The starting design is a 69-residue minibinder that lays its first and fifth strands along either side of an exposed strand of its target, an alkylmercury lyase family protein from Actinomycetota.

Target sequence: MDEHDLQLRRALLEAFAAGAPLPEADYRSLAAQHVVALDDDGRVLMAHPFANHTAGARVDCGGRTWWGNCAWDAFGIVAALGLQDATITAQGVTLPRDGDAVFGVLVPASHWWDDIAFT

Starting binder: QRRREFRARITKIERPSDDVIAISFDVEDEDLGTFNLTIYRDATGNFSVESDRPIPDPEDFYLYIRPKR

Predicted structure:
Amino acid sequence: MDEHDLQLRRALLEAFAAGAPLPEADYRSLAAQHVVALDDDGRVLMAHPFANHTAGARVDCGGRTWWGNCAWDAFGIVAALGLQDATITAQGVTLPRDGDAVFGVLVPASHWWDDIAFT
Amino acid sequence: QRRREFRARITKIERPSDDVIAISFDVEDEDLGTFNLTIYRDATGNFSVESDRPIPDPEDFYLYIRPKR
């Protein structure tokens, strides 16, 4: 990634973190490198761990709100911003930060135990 | 394909680099027993795992997290 792309990416992430308007720029180089995702109009849809849409997961802390594309990215927002008392909500349900949870994977059922223990 | 769900306790959330989010779990599974698992996911959606036991190749995984009910 060249210096222009690094500076643009940093400015983009800083704008998401601040809740500020995203820089108007050509994001196609960053999208080709898979560090942002663009919508059909070429606007930033996602820049890990942040999303510019509200269909995924949301992080609330101190009267501020951020969005991630999924629950994983919302946990990433908490870590990236060092949030201490944040609430993560996905699919209308509050997720625990350091307690009981369920995580899931979408794999053939045999991979987890056939590869590890039973074959 | 099938979804496999694991009951776990989130023990740590870290950002090891600007591109990576890591979540650590204490897992209790009826079939696999108890183990520790850390899942790393990068900005491109690739992920890898560390565990105190052998686990499958992570590029076969699609991840989600939900609350225990």

Backbone hydrogen bonds tie these two strands to target residues A101 to V107. Binder side chains gather around the target's W72, F75 and F103, while loops reach its H34, H48 and W112. Every structure and outcome here comes from computation, and nothing has been measured. Each mutant is made from the current lead, initially the starting design.

## I65F and K68L

Binder I65 rests on target W72, and binder K68 forms a salt bridge with target D100. What happens with phenylalanine and leucine in their places?

The calculation strongly disfavors the mutant and finds no reliable placement for it. Crowding by the ring or loss of the charge pair could be responsible.

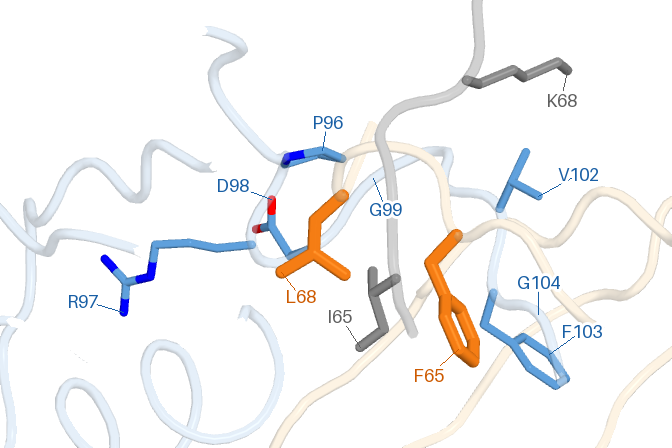
I65F and K68L overlaid on the earlier pose near target P96 to G99 and V102 to G104, with old side chains gray, new ones orange and target residues blue. In every panel, a dashed line is a polar contact in that particular model; the text goes by what most predictions agree on, which may be fewer bonds.

## E5I and L37M

Binder E5 lies against target V102, and binder L37 against target F103. How do isoleucine and methionine fare?

Computed binding goes down, and the pose becomes uncertain, leaving no dependable contacts to explain why.

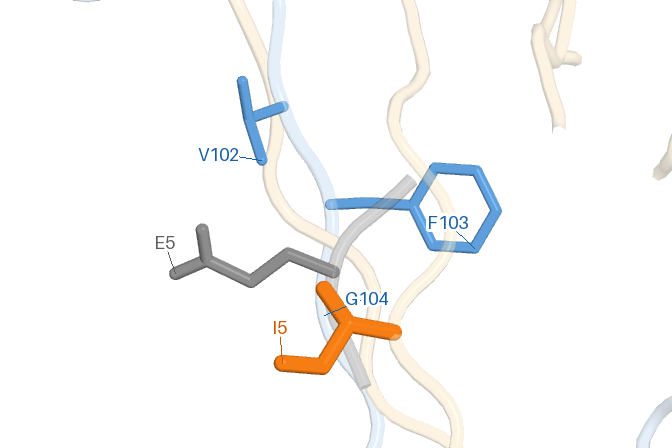
E5I overlaid on the earlier pose, beside target V102, F103 and G104.

## R9K and F61E

Binder R9 touches target G99, while binder F61 meets target V105 and W112. What if one keeps its charge and the other turns acidic?

The prediction hardly moves. K9 only grazes G99 and E61 has no stable partner, but binder F47 reaches target W72, perhaps compensating.

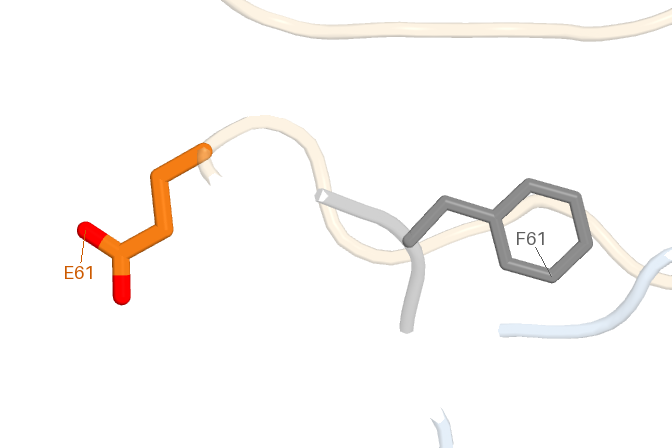
F61E, with the old binder overlaid on the new pose and no target residue near enough to draw.

## T44K and P56V

In the binder's loops, T44 contacts target H34 and P56 contacts target W112. What do lysine and valine bring?

The modelled interface improves, and this mutant becomes the current lead. K44 stays on H34, while V56 has no lasting contact. Binder E59 gains a backbone hydrogen bond with target L106, and binder F61 reaches target W72. Removing proline may let the loop settle differently, though neither replacement is tested alone.

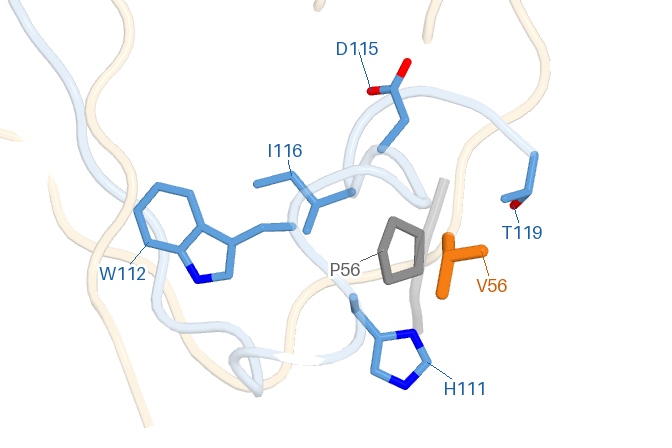
P56V near target H111, W112 and I116.

## R4K and I21F

Binder R4 pairs its backbone with target V105 and touches W112; binder I21 sits among target H48, W72 and G76. Do lysine and phenylalanine suit these places?

The calculation disfavors the pair. K4 keeps the backbone bond and moves to target F118, and F21 adds target F75, but binder F61 leaves W72. The larger ring may displace its neighbours.

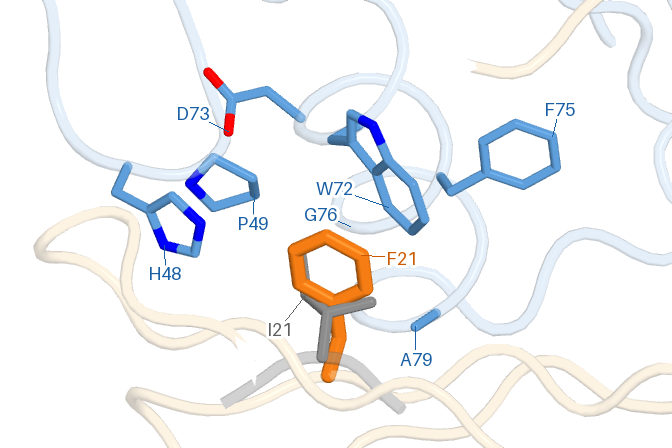
I21F among target H48, W72, F75 and G76.

## I21R and L63A

Binder I21 occupies that same hollow, and binder L63 touches target W72, F75 and F103. What follows when the first gains a charge and the second shrinks?

Computed binding stays about level, so neither is kept. In a shifted pose, R21 hydrogen-bonds to target H48 and W72 and forms a salt bridge with D73, while A63 has only a backbone hydrogen bond to W72. A gain at one position could be masking a loss at the other.

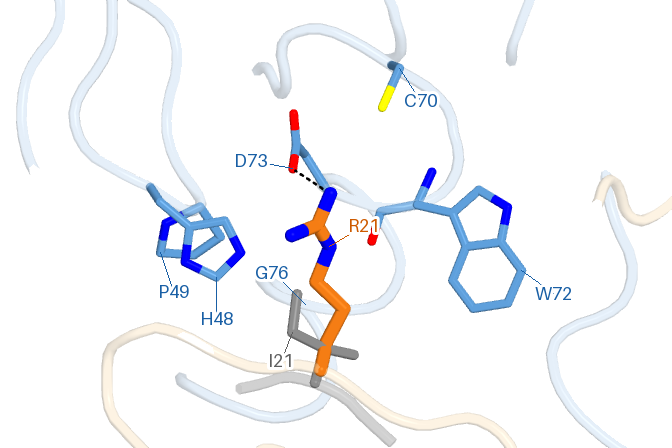
I21R beside target H48, W72 and D73.

## P67K

Binder P67 leans on target V93. Does a flexible, charged lysine make a difference?

The modelled interface is about as good as before. K67 scarcely reaches V93, suggesting that this contact matters little or that new ones, such as binder F6 with target W113, make up for it.

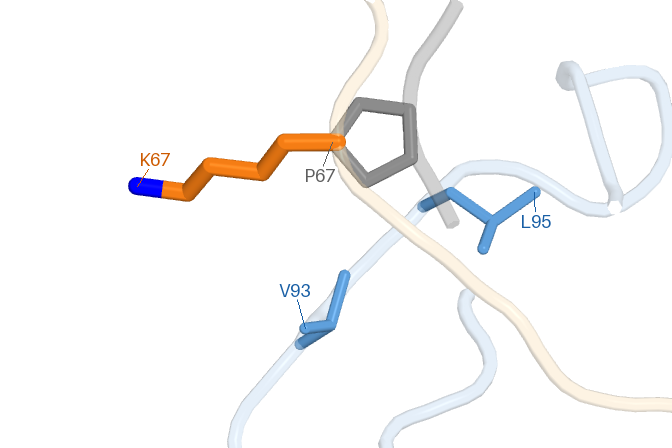
P67K near target V93 and L95.

## F25K and F35M

Binder F25 presses on target F103, while binder F35 has no regular target partner. Can lysine and methionine stand in?

Computed binding falls sharply, with no trustworthy pose. Burying a charge beside F103 is a plausible cause, although losing either ring might also disturb the binder's own core.

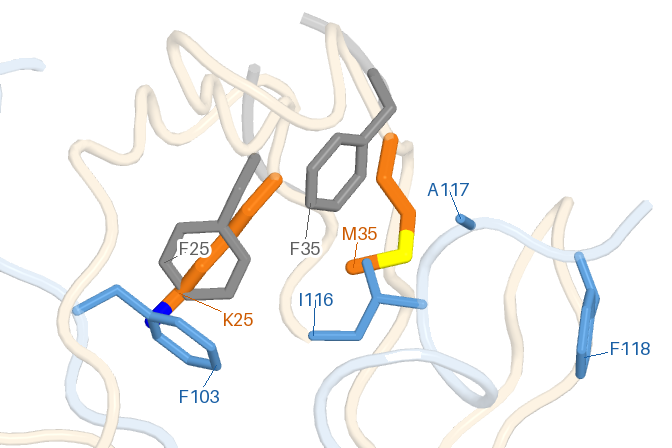
F25K and F35M with target F103, I116, A117 and F118.

## Q1I

The binder's first residue, Q1, touches target V107. How does a hydrophobic isoleucine compare?

It is disfavored by the calculation. I1 lies on target L106, the pose shifts, and binder E59 and D60 lose their backbone bonds to L106. The new contact apparently does not repay the rearrangement.

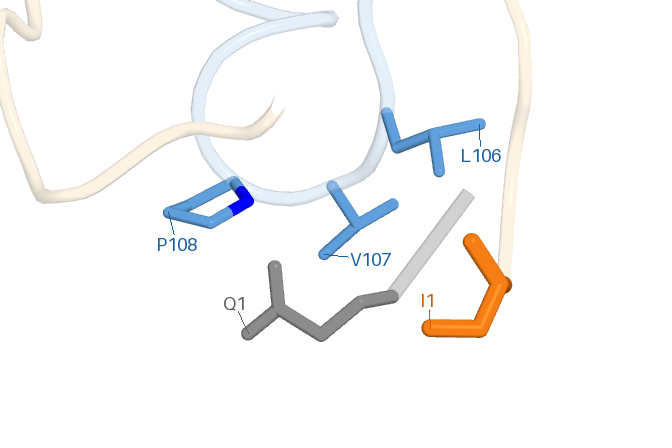
Q1I beside target L106, V107 and P108.

## F6H

Binder F6 pairs its backbone with target F103 and nestles against F103 and I116. Will a smaller, more polar ring serve?

The modelled interface deteriorates badly. H6 merely brushes target F103 and V105, the binder shifts, and its R2 loses the backbone bond to target V107. The hydrophobic ring probably anchors the whole first strand.

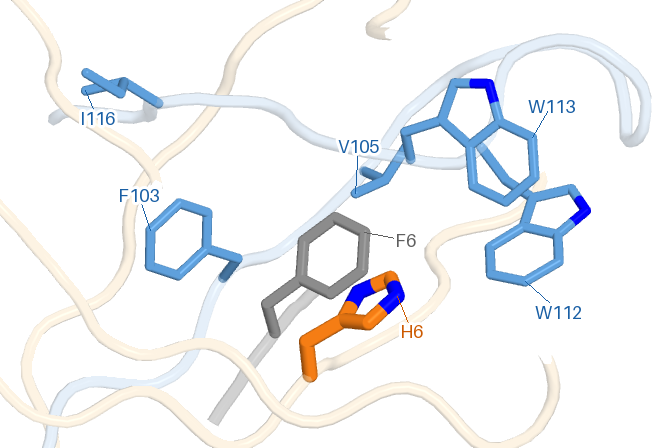
F6H among target F103, V105, W113 and I116.

## E5F and A43S

Binder E5 contacts target V102, and binder A43 contacts target H48. What comes of adding a ring and a hydroxyl?

The calculation has no real preference. F5 covers target V102 and G104, and S43 stays on H48. Both positions seem tolerant, and the extra contact brings no evident advantage.

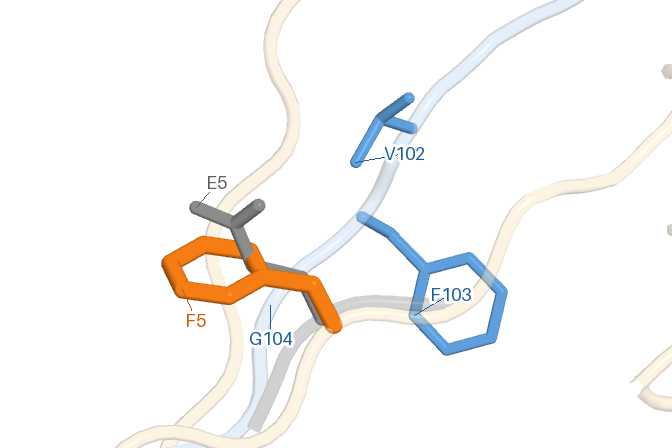
E5F along target V102, F103 and G104.

## I21L

Binder I21 fits between target H48, W72 and G76. Does its isomer leucine behave the same way?

Computed binding drops. L21 gains target F75 but loses H48, and binder F61 leaves W72, as it does in the I21F mutant. Since size is unchanged, side-chain shape is the likely cause.

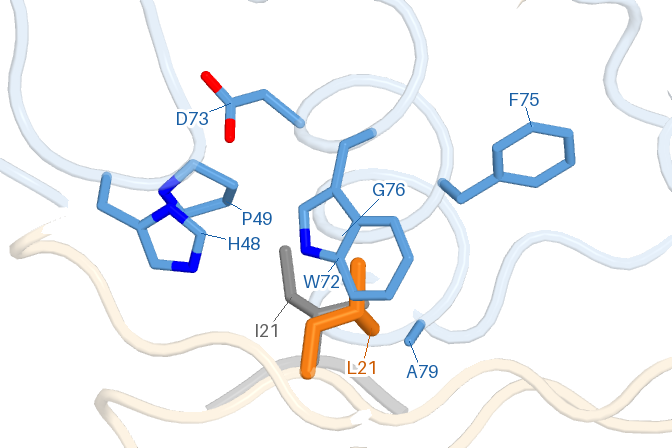
I21L among target H48, W72, F75 and G76.

## K44N and P67Y

Binder K44 rests on target H34, and binder P67 on target V93. How do asparagine and tyrosine perform?

The pair is heavily disfavored by the calculation. N44 nearly leaves H34, while Y67 meets target L95, P96 and A101 and hydrogen-bonds to the P96 backbone. The pose shifts, perhaps to accommodate tyrosine, but either replacement could carry the cost.

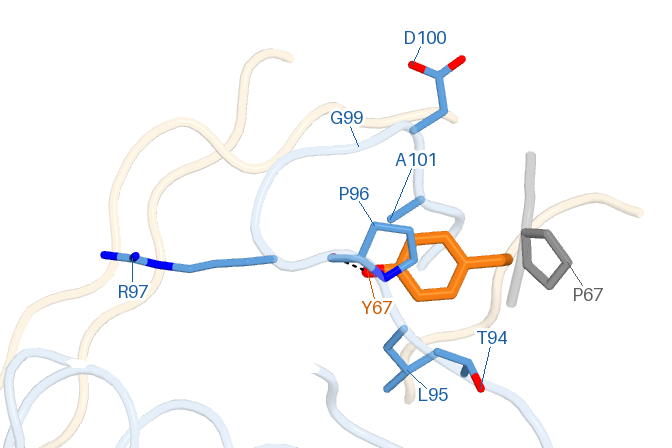
P67Y near target L95, P96 and A101.

## L63V

Binder L63 touches target W72, F75 and F103. What does the shorter valine do among these rings?

The modelled interface improves greatly, making this the current lead. V63 keeps W72 and F103 as the pose shifts. Binder F6 gains target V105 and binder I10 gains target P96, although binder E59 and D60 give up their bonds to target L106. Valine suits strands, and its smaller size may let the binder seat better.

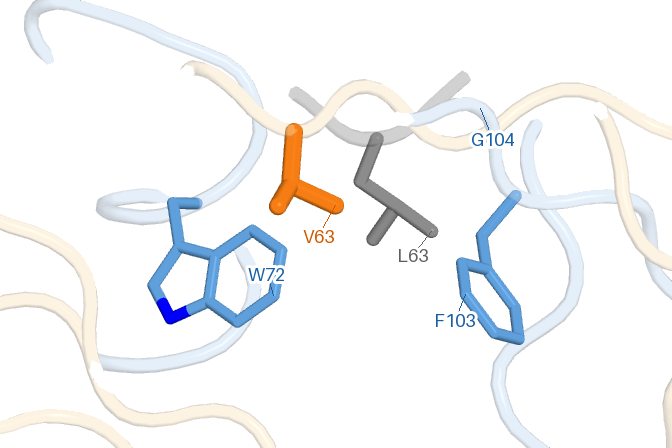
L63V beside target W72, F103 and G104, with the old binder overlaid on the new pose.

## Y62E and I65L

Binder Y62 now lies on target L106 and pairs with its backbone, while binder I65 meets target W72 and F75. What changes with glutamate and leucine?

Computed binding goes down steeply. E62 retains only the backbone bond, and L65 trades W72 for target F103. Poorer packing along the fifth strand, at either position, may be the reason.

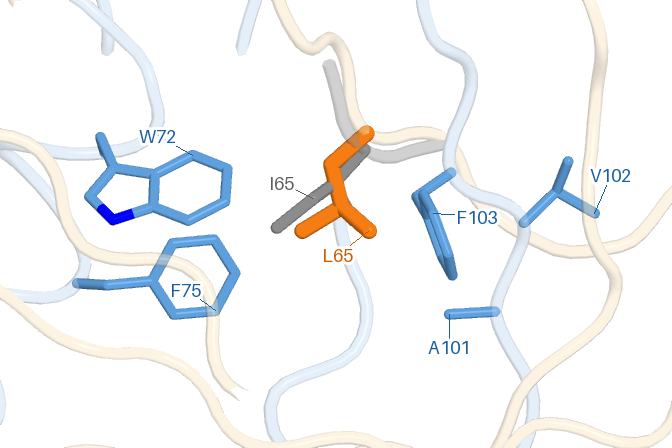
I65L among target W72, F75 and F103.

## R9K and K68A

Binder R9 touches target G99 and forms a salt bridge with target D100, which binder K68 also contacts. Where do lysine and alanine take the design?

The calculation favors this mutant, and it becomes the current lead. K9 keeps G99 without the salt bridge, A68 fits against target D100 and A101, and binder L32 gains target F118. The small alanine may sit more comfortably here, but its effect is not isolated.

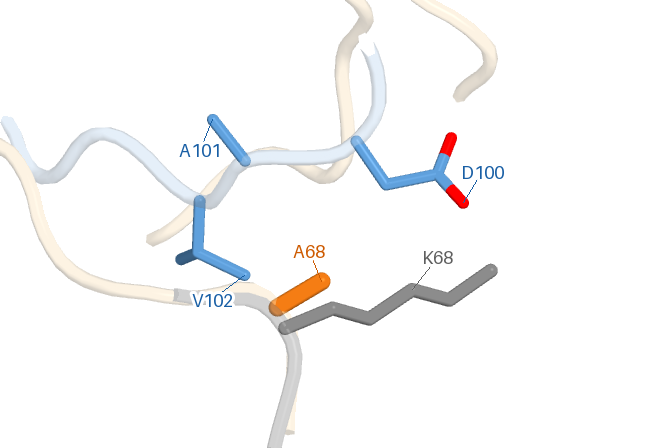
K68A beside target D100, A101 and V102.

## D31S

Binder D31 sits in a loop without any persistent target contact. Does serine matter here?

The modelled interface deteriorates severely. S31 has no stable partner either, yet binder L32 loses target F118 and binder Y62 loses its backbone bond to target L106. Direct contacts do not explain this; aspartate may help shape the loop.

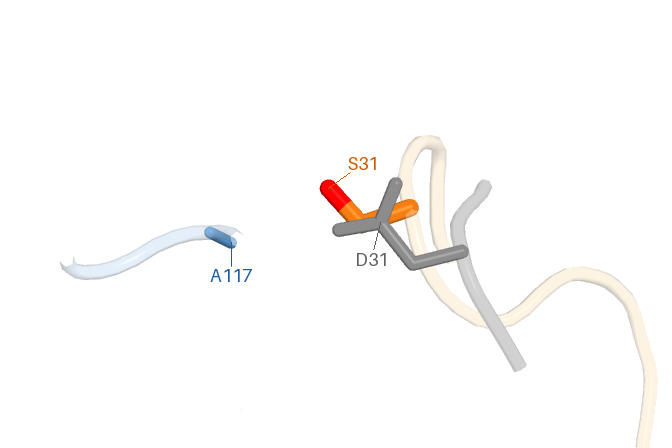
D31S near target A117.

## R53K and Y64N

Binder R53 touches target A117, and binder Y64 covers target G104 while bonding to its backbone. How are lysine and asparagine received?

Computed binding is much lower. K53 loses its contact, and N64 only skims target V102 to G104. Asparagine favors strands less than tyrosine does and may loosen the pairing, though R53K could contribute.

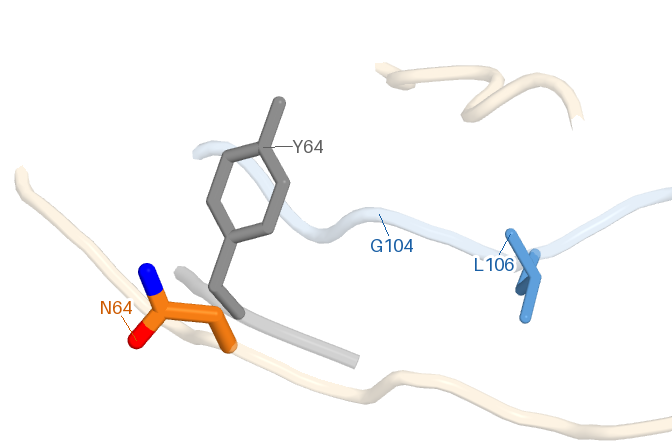
Y64N beside target G104 and L106.

## R2Y and D42S

Binder R2 pairs its backbone with target V107 and forms a salt bridge with D114; binder D42 just grazes target H48. What if both lose their charges?

The predicted result is essentially unchanged, and the current lead stays. Y2 keeps the backbone bond and S42 has no regular contact, so the salt bridge appears dispensable.

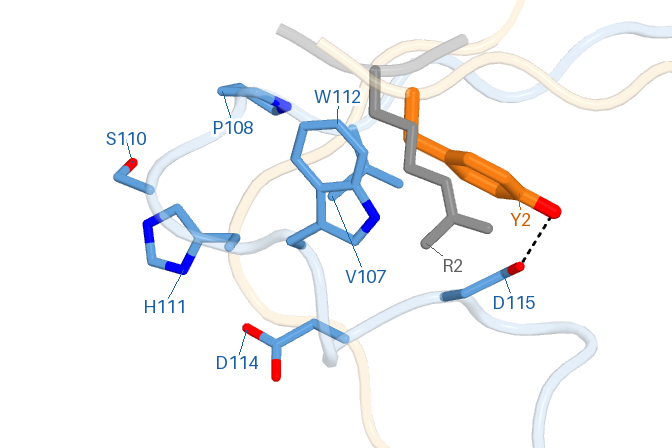
R2Y near target V107, P108 and D114.

## The resulting design

The best design overall carries R9K, T44K, P56V, L63V and K68A. The calculation strongly favors it over the start, and its interface is predicted with confidence.

Final binder: QRRREFRAKITKIERPSDDVIAISFDVEDEDLGTFNLTIYRDAKGNFSVESDRPIVDPEDFYVYIRPAR

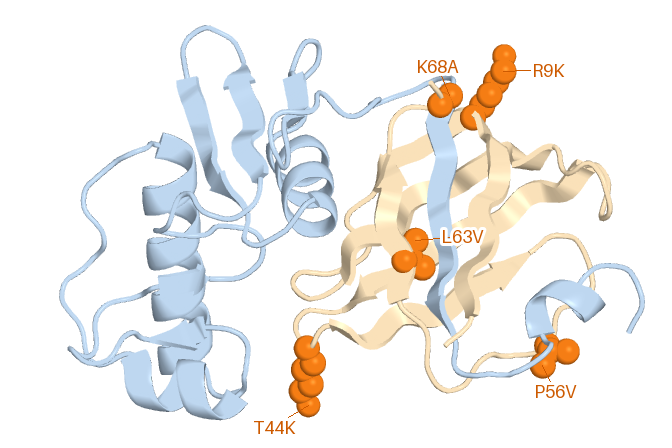
The final complex, with the target pale blue, the binder pale orange and side chains that differ from the start as orange spheres.

The predictions favor a binder that pairs backbones with both edges of the target strand from A101 to V107, through binder positions 2, 4, 6 and 8 on one side and 62, 64 and 66 on the other. Around target W72, F75 and F103, they favor hydrophobic side chains of particular shapes. The clearest cases are phenylalanine at binder position 6, isoleucine over leucine at 21, and valine over leucine at 63. Paired replacements also argue, less firmly, for keeping binder F25, Y62, Y64 and I65.

The predictions discourage polar replacements facing target F103, bulky rings at binder positions 21, 65 and 67 (each tested only in a pair), and exchanging binder D31 for serine despite its lack of contact. Salt bridges at the rim appear to matter less than a well-fitted hydrophobic centre between securely paired strands.